# Design review: an antibody Fv against FDXACB1

The target is human ferredoxin-fold anticodon-binding domain-containing protein 1 (FDXACB1).

Target sequence: LYPPCYVHDVSFWIDQKKGFDELEFHTVARAVSQDTIISIQFLSRFQHPKTQQVSLCYRLTYQTCDKALTQQQVASMQSQFRKEIQQHLYVIPR

Starting Fv, numbered sequentially along each chain: VH: QVQLVQSGAEVKKPGATVKISCKVSGYTFTDYYMHWVQQAPGKGLEWMGRVDPEDGETKYDPKFQGRVTITADTSTDTAYMELSSLRSEDTAVYYCARDYYGDISYWRYFDYWGQGTLVTVSS VL: DIVMTQSPDSLAVSLGERATINCKSSQSVLYSSDDKNYLAWYQQKPGQPPKLLIYWASTRESGVPDRFSGSGSGTDFTLTISSLQAEDVAVYYCQQYYSTPTFGQGTKLEQL

This is the structural model for those sequences.
Amino acid sequence: LYPPCYVHDVSFWIDQKKGFDELEFHTVARAVSQDTIISIQFLSRFQHPKTQQVSLCYRLTYQTCDKALTQQQVASMQSQFRKEIQQHLYVIPR
Amino acid sequence: QVQLVQSGAEVKKPGATVKISCKVSGYTFTDYYMHWVQQAPGKGLEWMGRVDPEDGETKYDPKFQGRVTITADTSTDTAYMELSSLRSEDTAVYYCARDYYGDISYWRYFDYWGQGTLVTVSS
Amino acid sequence: DIVMTQSPDSLAVSLGERATINCKSSQSVLYSSDDKNYLAWYQQKPGQPPKLLIYWASTRESGVPDRFSGSGSGTDFTLTISSLQAEDVAVYYCQQYYSTPTFGQGTKLEQL
Repeated sequence: LYPPCYVHDVSFWIDQKKGFDELEFHTVARAVSQDTIISIQFLSRFQHPKTQQVSLCYRLTYQTCDKALTQQQVASMQSQFRKEIQQHLYVIPR
Repeated sequence: QVQLVQSGAEVKKPGATVKISCKVSGYTFTDYYMHWVQQAPGKGLEWMGRVDPEDGETKYDPKFQGRVTITADTSTDTAYMELSSLRSEDTAVYYCARDYYGDISYWRYFDYWGQGTLVTVSS
Repeated sequence: DIVMTQSPDSLAVSLGERATINCKSSQSVLYSSDDKNYLAWYQQKPGQPPKLLIYWASTRESGVPDRFSGSGSGTDFTLTISSLQAEDVAVYYCQQYYSTPTFGQGTKLEQL
């Protein structure tokens, strides 16, 4: 029997001059979730045709080895993660 | 045409401070990061740090953290690198280098370089 | 830090012959978000600053002759000069920009 697994996507606008630090993104994800995020998958890049702004989308998979997560716990982690990347990575969550 | 013109060679004693300038022309100074790279005699290239001229934000390699200060003066389109507490192993050619703009990456390659400034540290 | 190791440290090649310089990174420099290898090559002649030759592992900078080419992916990269010219005598450096920039130790290319 496998513990339940939750999948949430996050998308955000980047600051193209500052750039996007993908290694730090992974670090923040693992820190906020205390390693509950077991997978981080790049999904897509979008450039807005009028503004030229670039957004990125990643898929996060939440799972633990020994304890079932609740949907509320995962939603709280996802919400905190969105705040942390905005504060630390020059991104604006979508 | 893009140009990065550095200040001239310097001779310093151990413990002193050196400040090297890098004046740019041919592009909008605030649009690109300015980086500094050390090349000791007979040795390779080592990244020291960078500044965003638009807001003054800096990032330094831990090897130089605490001794290096990188600044930009947008009124003169000039970047500066200051290295304090000089030692003999700081004898090197120092380059300013512009990174490439227009990518999503946080780190970039260097498309234009200054001519280099030799700093000699001797007692 | 990502360590960049070049081989050989030096080589001598006759005019018109092929020169091959290898660069290995201590970890992959391939970004999943854009499928690009964050690897550049520079040429440095005596008394001059480095000059950009190749970026994204295989894209030639404007004005760089066709005899220069880059290849490889992940951790193993190669700079090839298909037919050596006298002006190609220089030291060559690879550089990763996947993380905090680091350079290879350099490869000195001489005319045999």

Every structure and every statement about binding here comes from a prediction, not a measurement.

## 1. Light-chain S32N + D35N

Both positions lie in CDR-L1, where Ser32 hydrogen-bonds to target Glu22 and Asp35 makes no lasting contact. The pair is predicted to be neutral, and the starting Fv remains the working design. Asn32 gives up the hydrogen bond and only grazes target Phe42, which suggests that the serine's bond contributes little.

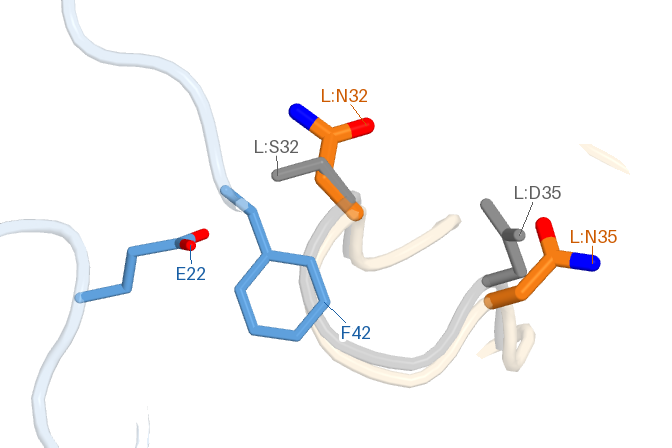
Light-chain S32N + D35N near target Glu22 and Phe42, with old side chains in gray, new ones in orange and target residues in blue. Throughout, dashed lines are the polar contacts of just the one model drawn; the text counts only contacts that most of the models share.

## 2. Light-chain D35N + P101W

Pro101 in CDR-L3, like Asp35, has no regular contact with the target. The variant underperforms in silico and is dropped. Neither new residue reaches the target, but light-chain Ser32 loses its bond to target Glu22, while heavy-chain Trp107 meets target Asp21 and light-chain Tyr31 meets target Leu23. The bulky indole may act indirectly by shifting nearby loops.

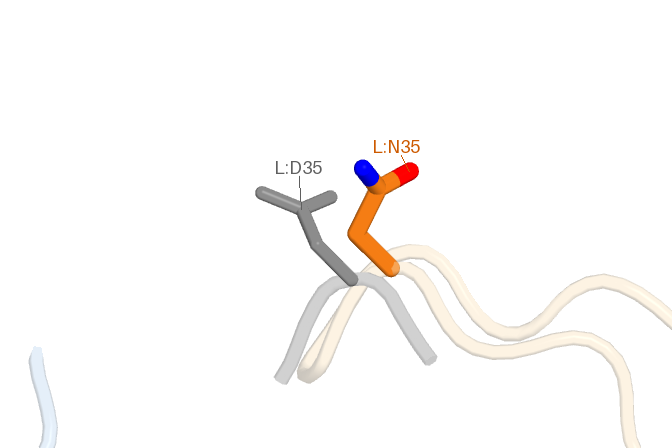
Light-chain D35N, with no target residue close enough to draw.

## 3. Light-chain D35N + P101Y

The same two non-contacting residues change, this time with tyrosine at 101. The mutations are predicted to be tolerated, without a gain, so the working design stands. Both stay off the target, while heavy-chain Glu57 settles against target Tyr90 and heavy-chain Asp103 hydrogen-bonds to target Gln16. Only position 101 differs from step 2, so it seems to accommodate tyrosine better than the larger tryptophan.

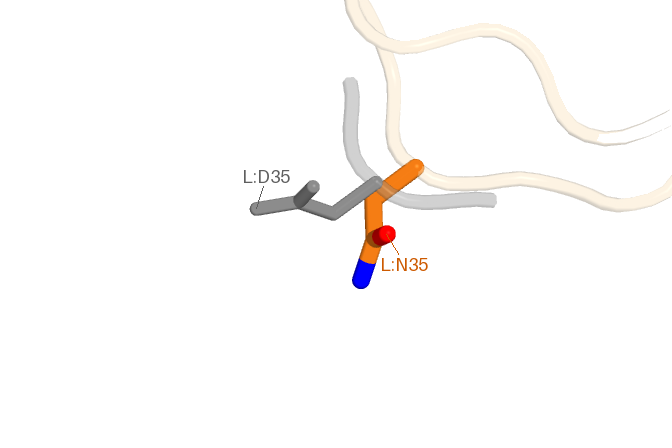
The site of light-chain D35N, with no target residue in drawing range.

## 4. Light-chain D35N + S99D

D35N is now paired with a mutation at CDR-L3 Ser99, which brushes target Leu23. This is predicted to impair binding and is not kept. The complex cannot be modelled reliably, so its contacts are unknown. One possible cause is the cost of stripping water from a carboxylate beside a leucine.

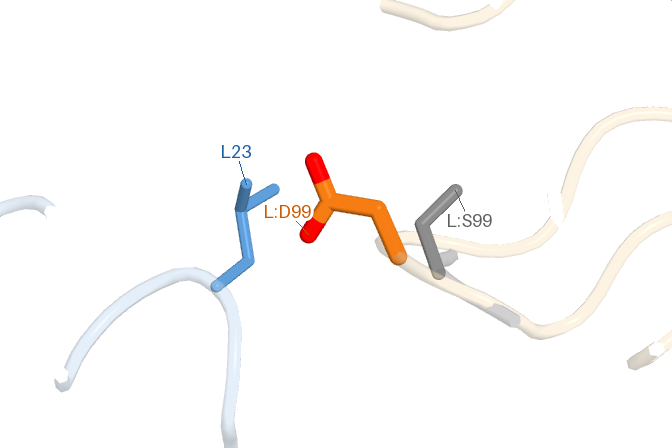
Light-chain S99D beside target Leu23.

## 5. Light-chain D35N + Y97H

Neither Asp35 nor Tyr97, in CDR-L3, engages the target consistently. The pair is predicted to be slightly advantageous and enters the working design. The new residues make no steady contact either, but the backbones of light-chain Ser32 and Ser33 now hydrogen-bond to target Glu22, and heavy-chain Tyr106 reaches target Tyr90. A small adjustment of the loops could account for the gain.

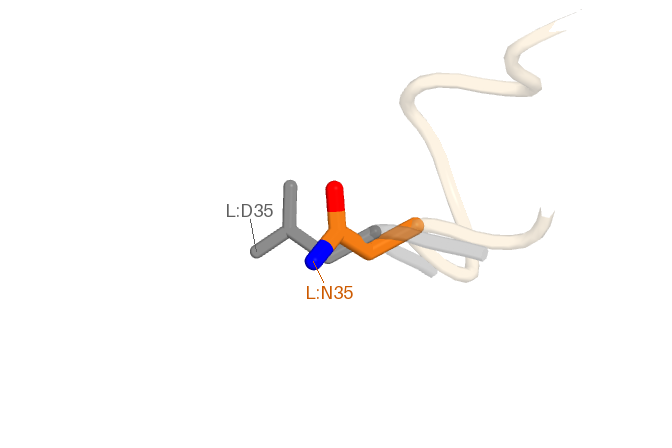
Light-chain D35N, too far from the target for any of its residues to appear.

## 6. Light-chain T59E + H97Y

Thr59 in CDR-L2 becomes glutamate and His97 returns to tyrosine; neither has a regular partner on the target. The variant is expected to be a slightly weaker binder and is set aside. The replacements also lack contacts, leaving the small loss unexplained.

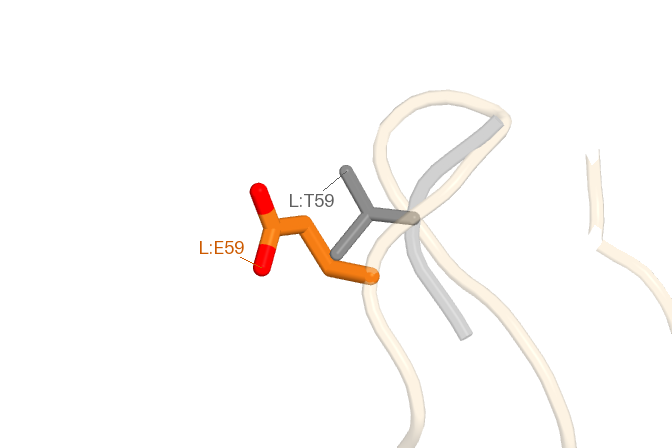
Light-chain T59E, with no target residue near enough to show.

## 7. Light-chain H97Y + T100Y

His97 and Thr100 are both CDR-L3 residues without lasting target contacts. Changing them is predicted to be neutral, and the working design keeps His97. Neither tyrosine engages the target. Heavy-chain Ile104 picks up target Val54, while heavy-chain Tyr106 loses its backbone bond to target Phe20 and its contact with target Tyr90. Light-chain Ser32 also loses its backbone bond to target Glu22. These shifts may be minor or may offset one another.

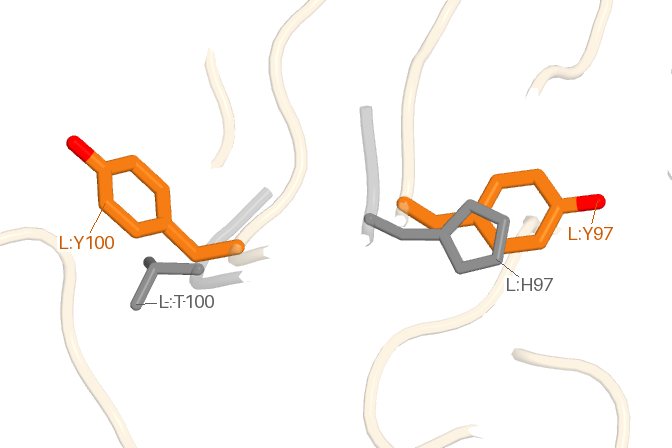
Light-chain H97Y + T100Y, with no target residue close enough to draw.

## 8. Light-chain S33L + H97Y

Ser33 in CDR-L1 lies against target Phe42 and Leu56 and bonds to target Glu22 through its backbone, while His97 has no contact. The pair is predicted to improve binding and is adopted, leaving the working design with light-chain S33L + D35N relative to the start.

Leu33 nestles against target Phe20 and Phe42, and light-chain Tyr31 gains a hydrogen bond to target Glu22. Heavy-chain Tyr106 loses its contacts with target Gly19 and Tyr90 and its backbone bond to Phe20. A nonpolar side chain probably suits the two aromatic rings better than a hydroxyl does. H97Y accompanies no gain in steps 6 and 7, which points toward the leucine without isolating it.

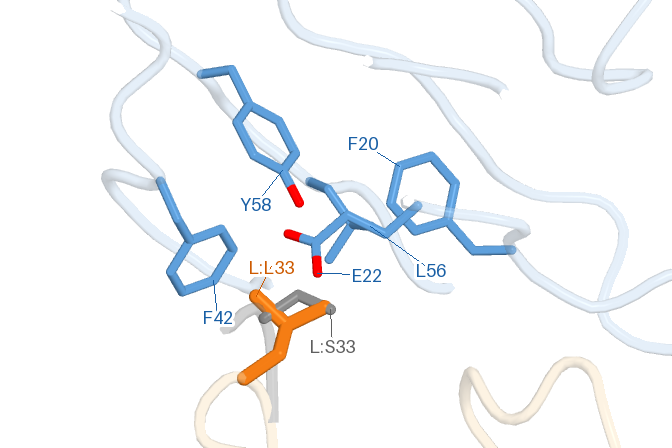
Light-chain S33L among target Phe20, Glu22, Phe42, Leu56 and Tyr58.

## 9. Light-chain L33S + Y98W

Leu33 rests on target Phe20 and Phe42, whereas CDR-L3 Tyr98 has no steady contact in the working design. The mutations are predicted to be deleterious and are discarded. Ser33 keeps Phe42 and hydrogen-bonds to target Glu22 but no longer reaches Phe20. Trp98 meets target Leu23, and light-chain Tyr31 loses its bond to Glu22. The added contacts apparently fail to make up for the leucine's packing.

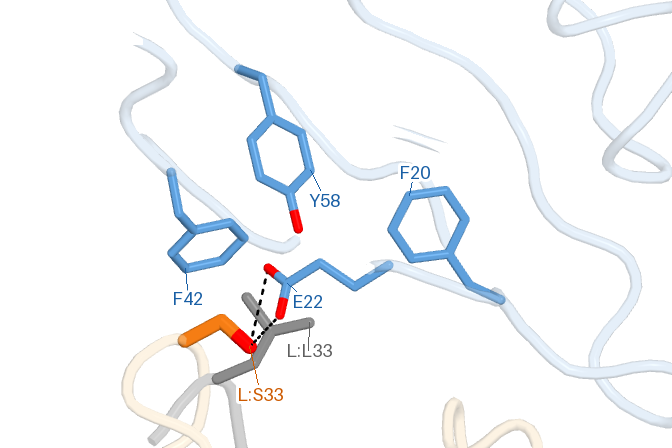
Light-chain L33S with target Phe20, Glu22, Phe42 and Tyr58.

## 10. Light-chain L33S + T100H

Leu33, on the same two phenylalanines, now changes together with the non-contacting Thr100. The result is expected to be a weaker binder, so Leu33 stays. Ser33 bonds to target Glu22 through backbone and side chain, His100 stays clear, and heavy-chain Tyr106 recovers the contacts lost in step 8. As in step 9, position 33 loses target Phe20 and light-chain Tyr31 loses its Glu22 bond, making L33S the likely common cause.

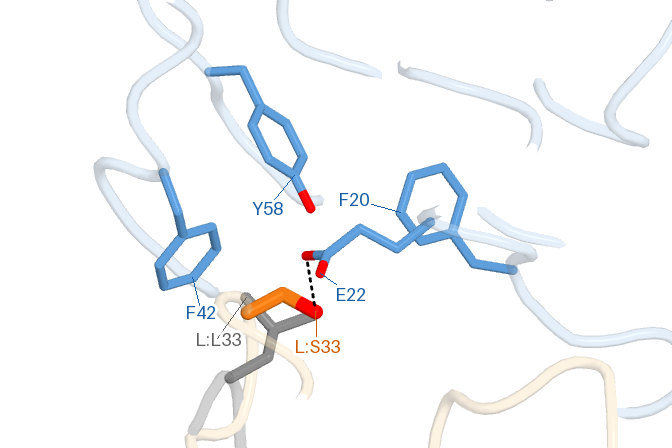
Light-chain L33S facing target Phe20, Glu22, Phe42 and Tyr58.

## 11. Heavy-chain T30D + light-chain S32H + L33P + W56Y

Heavy-chain Thr30, in CDR-H1, bonds to target Lys17 through its backbone. Light-chain Leu33 touches target Phe20 and Phe42, while Ser32 and CDR-L2 Trp56 currently have no steady contact. The variant outperforms the working design in silico by a large margin, and all four mutations are carried forward.

His32 hydrogen-bonds to target Glu22 through backbone and side chain and lies against both Glu22 and Phe42. Pro33 sits on target Phe42 and Leu56. Asp30 keeps the backbone bond, and Tyr56 stays off the target. Heavy-chain Ile104 gains target Arg45, and heavy-chain Tyr106 regains target Gly19 and its Phe20 backbone bond. The losses include the contact of heavy-chain Tyr33 with target Lys18.

Histidine plausibly suits a site that is both acidic and aromatic, proline may stiffen CDR-L1, and aspartate may complement the nearby lysine. This step cannot divide the credit among them.

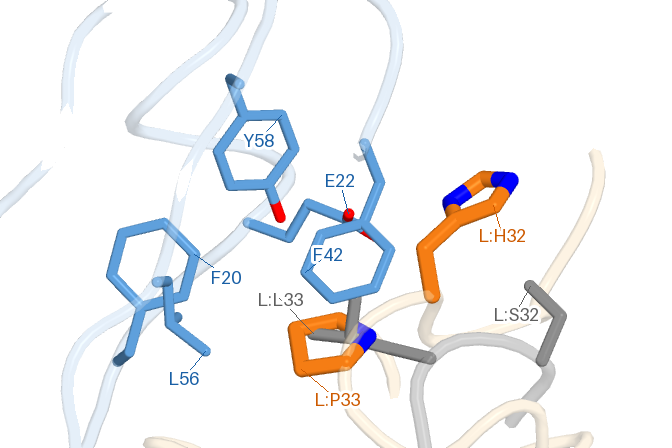
Light-chain S32H + L33P with target Phe20, Glu22, Phe42, Leu56 and Tyr58.

## 12. Heavy-chain D30T + light-chain Y31W + H32S

Asp30 holds the backbone bond to target Lys17. Tyr31 lies against target Phe20 and Glu22 and bonds to the Phe20 backbone, and His32 spans target Glu22 and Phe42. The combination is predicted to be highly damaging and is rejected.

Thr30 keeps its bond. Trp31 retains the packing but bonds to Glu22 instead of Phe20, and Ser32 merely skims Phe42. Heavy-chain Tyr106 and Trp107 lose their hydrogen bonds to target Phe20 and Asp21. Removing the histidine's contacts is a likely cause, though either other mutation could contribute.

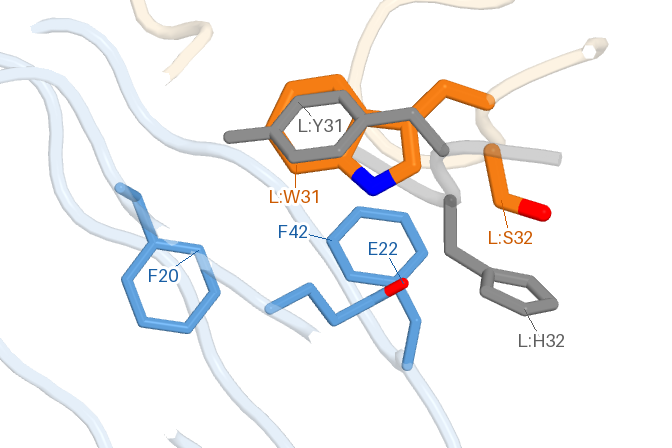
Light-chain Y31W + H32S near target Phe20, Glu22 and Phe42.

## 13. Heavy-chain D30T + light-chain H32S + P33I

Asp30 and His32, with the contacts just described, revert again, while Pro33, on target Phe42 and Leu56, becomes isoleucine. The variant is expected to be a far weaker binder, and the working design is unchanged.

Ile33 spreads across target Phe20, Phe42, Leu56 and Tyr58. Thr30 keeps its bond, Ser32 retains only a hydrogen bond to target Glu22, and light-chain Tyr31 no longer rests on Phe20. Broader hydrophobic contact at 33 apparently cannot replace what the three outgoing residues provide together.

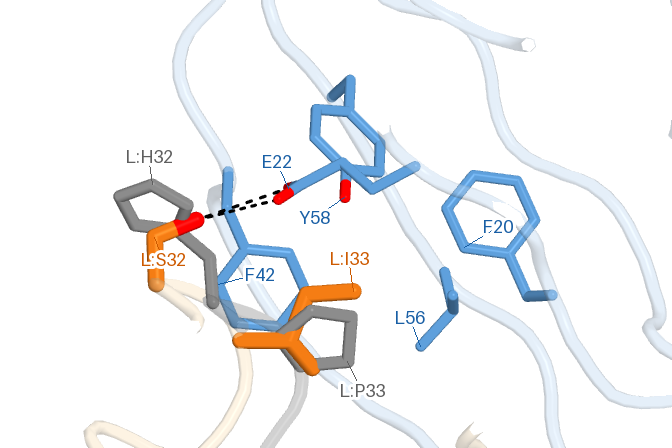
Light-chain H32S + P33I among target Phe20, Glu22, Phe42, Leu56 and Tyr58.

## 14. Light-chain Y31K + Y98F

Tyr31 engages target Phe20 and Glu22, while Tyr98 now hydrogen-bonds to Glu22 and leans on it and on target Leu23. The mutations are predicted to impair binding severely and are not kept. Lys31 makes only glancing contact with Glu22 despite its opposite charge, and Phe98 has no steady contact. Heavy-chain Glu57 and Ile104 also lose target Tyr90 and Arg45, respectively. A ring bearing a hydroxyl seems important at one or both positions.

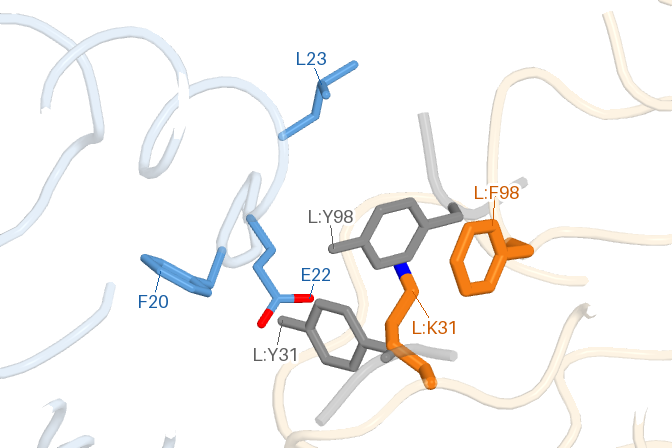
Light-chain Y31K + Y98F with target Phe20, Glu22 and Leu23.

## 15. Heavy-chain D30T + light-chain P33S + Y56W

Asp30 bonds to target Lys17, Pro33 covers target Phe42 and Leu56, and Tyr56 makes no contact. Restoring their starting residues is predicted to be strongly deleterious, so the working design stands.

Ser33 still touches both hydrophobic residues and adds a backbone bond to target Glu22, Thr30 keeps its bond, and Trp56 stays clear. Light-chain His32, however, loses its side-chain bond to Glu22, and light-chain Tyr31 loses its packing against target Phe20. His32 is evidently insufficient alone, perhaps because proline helps position it.

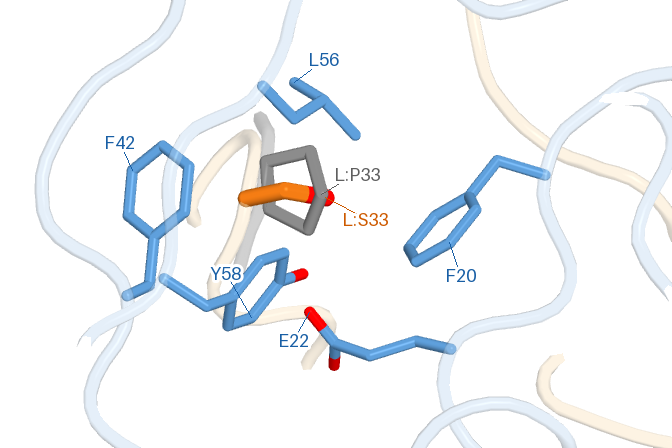
Light-chain P33S beside target Phe20, Glu22, Phe42, Leu56 and Tyr58.

## The final design and what the target favors

The best design comes from step 11 and carries heavy-chain T30D and light-chain S32H + S33P + D35N + W56Y. It is expected to be a far stronger binder than the start, and its interface is modelled with confidence.

Final sequence: VH: QVQLVQSGAEVKKPGATVKISCKVSGYTFDDYYMHWVQQAPGKGLEWMGRVDPEDGETKYDPKFQGRVTITADTSTDTAYMELSSLRSEDTAVYYCARDYYGDISYWRYFDYWGQGTLVTVSS VL: DIVMTQSPDSLAVSLGERATINCKSSQSVLYHPDNKNYLAWYQQKPGQPPKLLIYYASTRESGVPDRFSGSGSGTDFTLTISSLQAEDVAVYYCQQYYSTPTFGQGTKLEQL

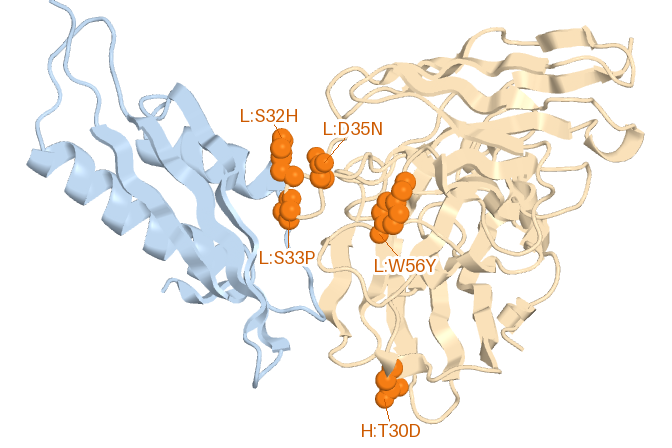
The final complex, with the target in pale blue, the binder in pale orange and side chains that differ from the start as orange spheres.

In the models, heavy-chain Asp52, Glu54, Asp55 and Glu57 form salt bridges around target Lys17 and Lys18. In CDR-H3, Ile104 and Tyr106 provide nonpolar packing and pair with the backbone of target Phe20, supported by Tyr101, Trp107 and Arg108. None of these binder positions is mutated, so the case for keeping them rests on contacts alone.

On the light chain, the predictions favor tyrosines at 31 and 98 and histidine at 32, rings that can both pack and hydrogen-bond around target Phe20, Glu22 and Leu23. At 33 they favor a nonpolar residue against target Phe42, with proline beside His32 in the best combination. Heavy-chain Asp30 and light-chain Tyr56 are best kept with that pair, since their effects are never separated.

The predictions disfavor variants that return light-chain 32 or 33 to serine, replace Tyr31 or Tyr98, or introduce aspartate at 99 or tryptophan at 101, although most of this evidence comes from combined mutations. Extra contacts alone are a poor guide to predicted binding on this target.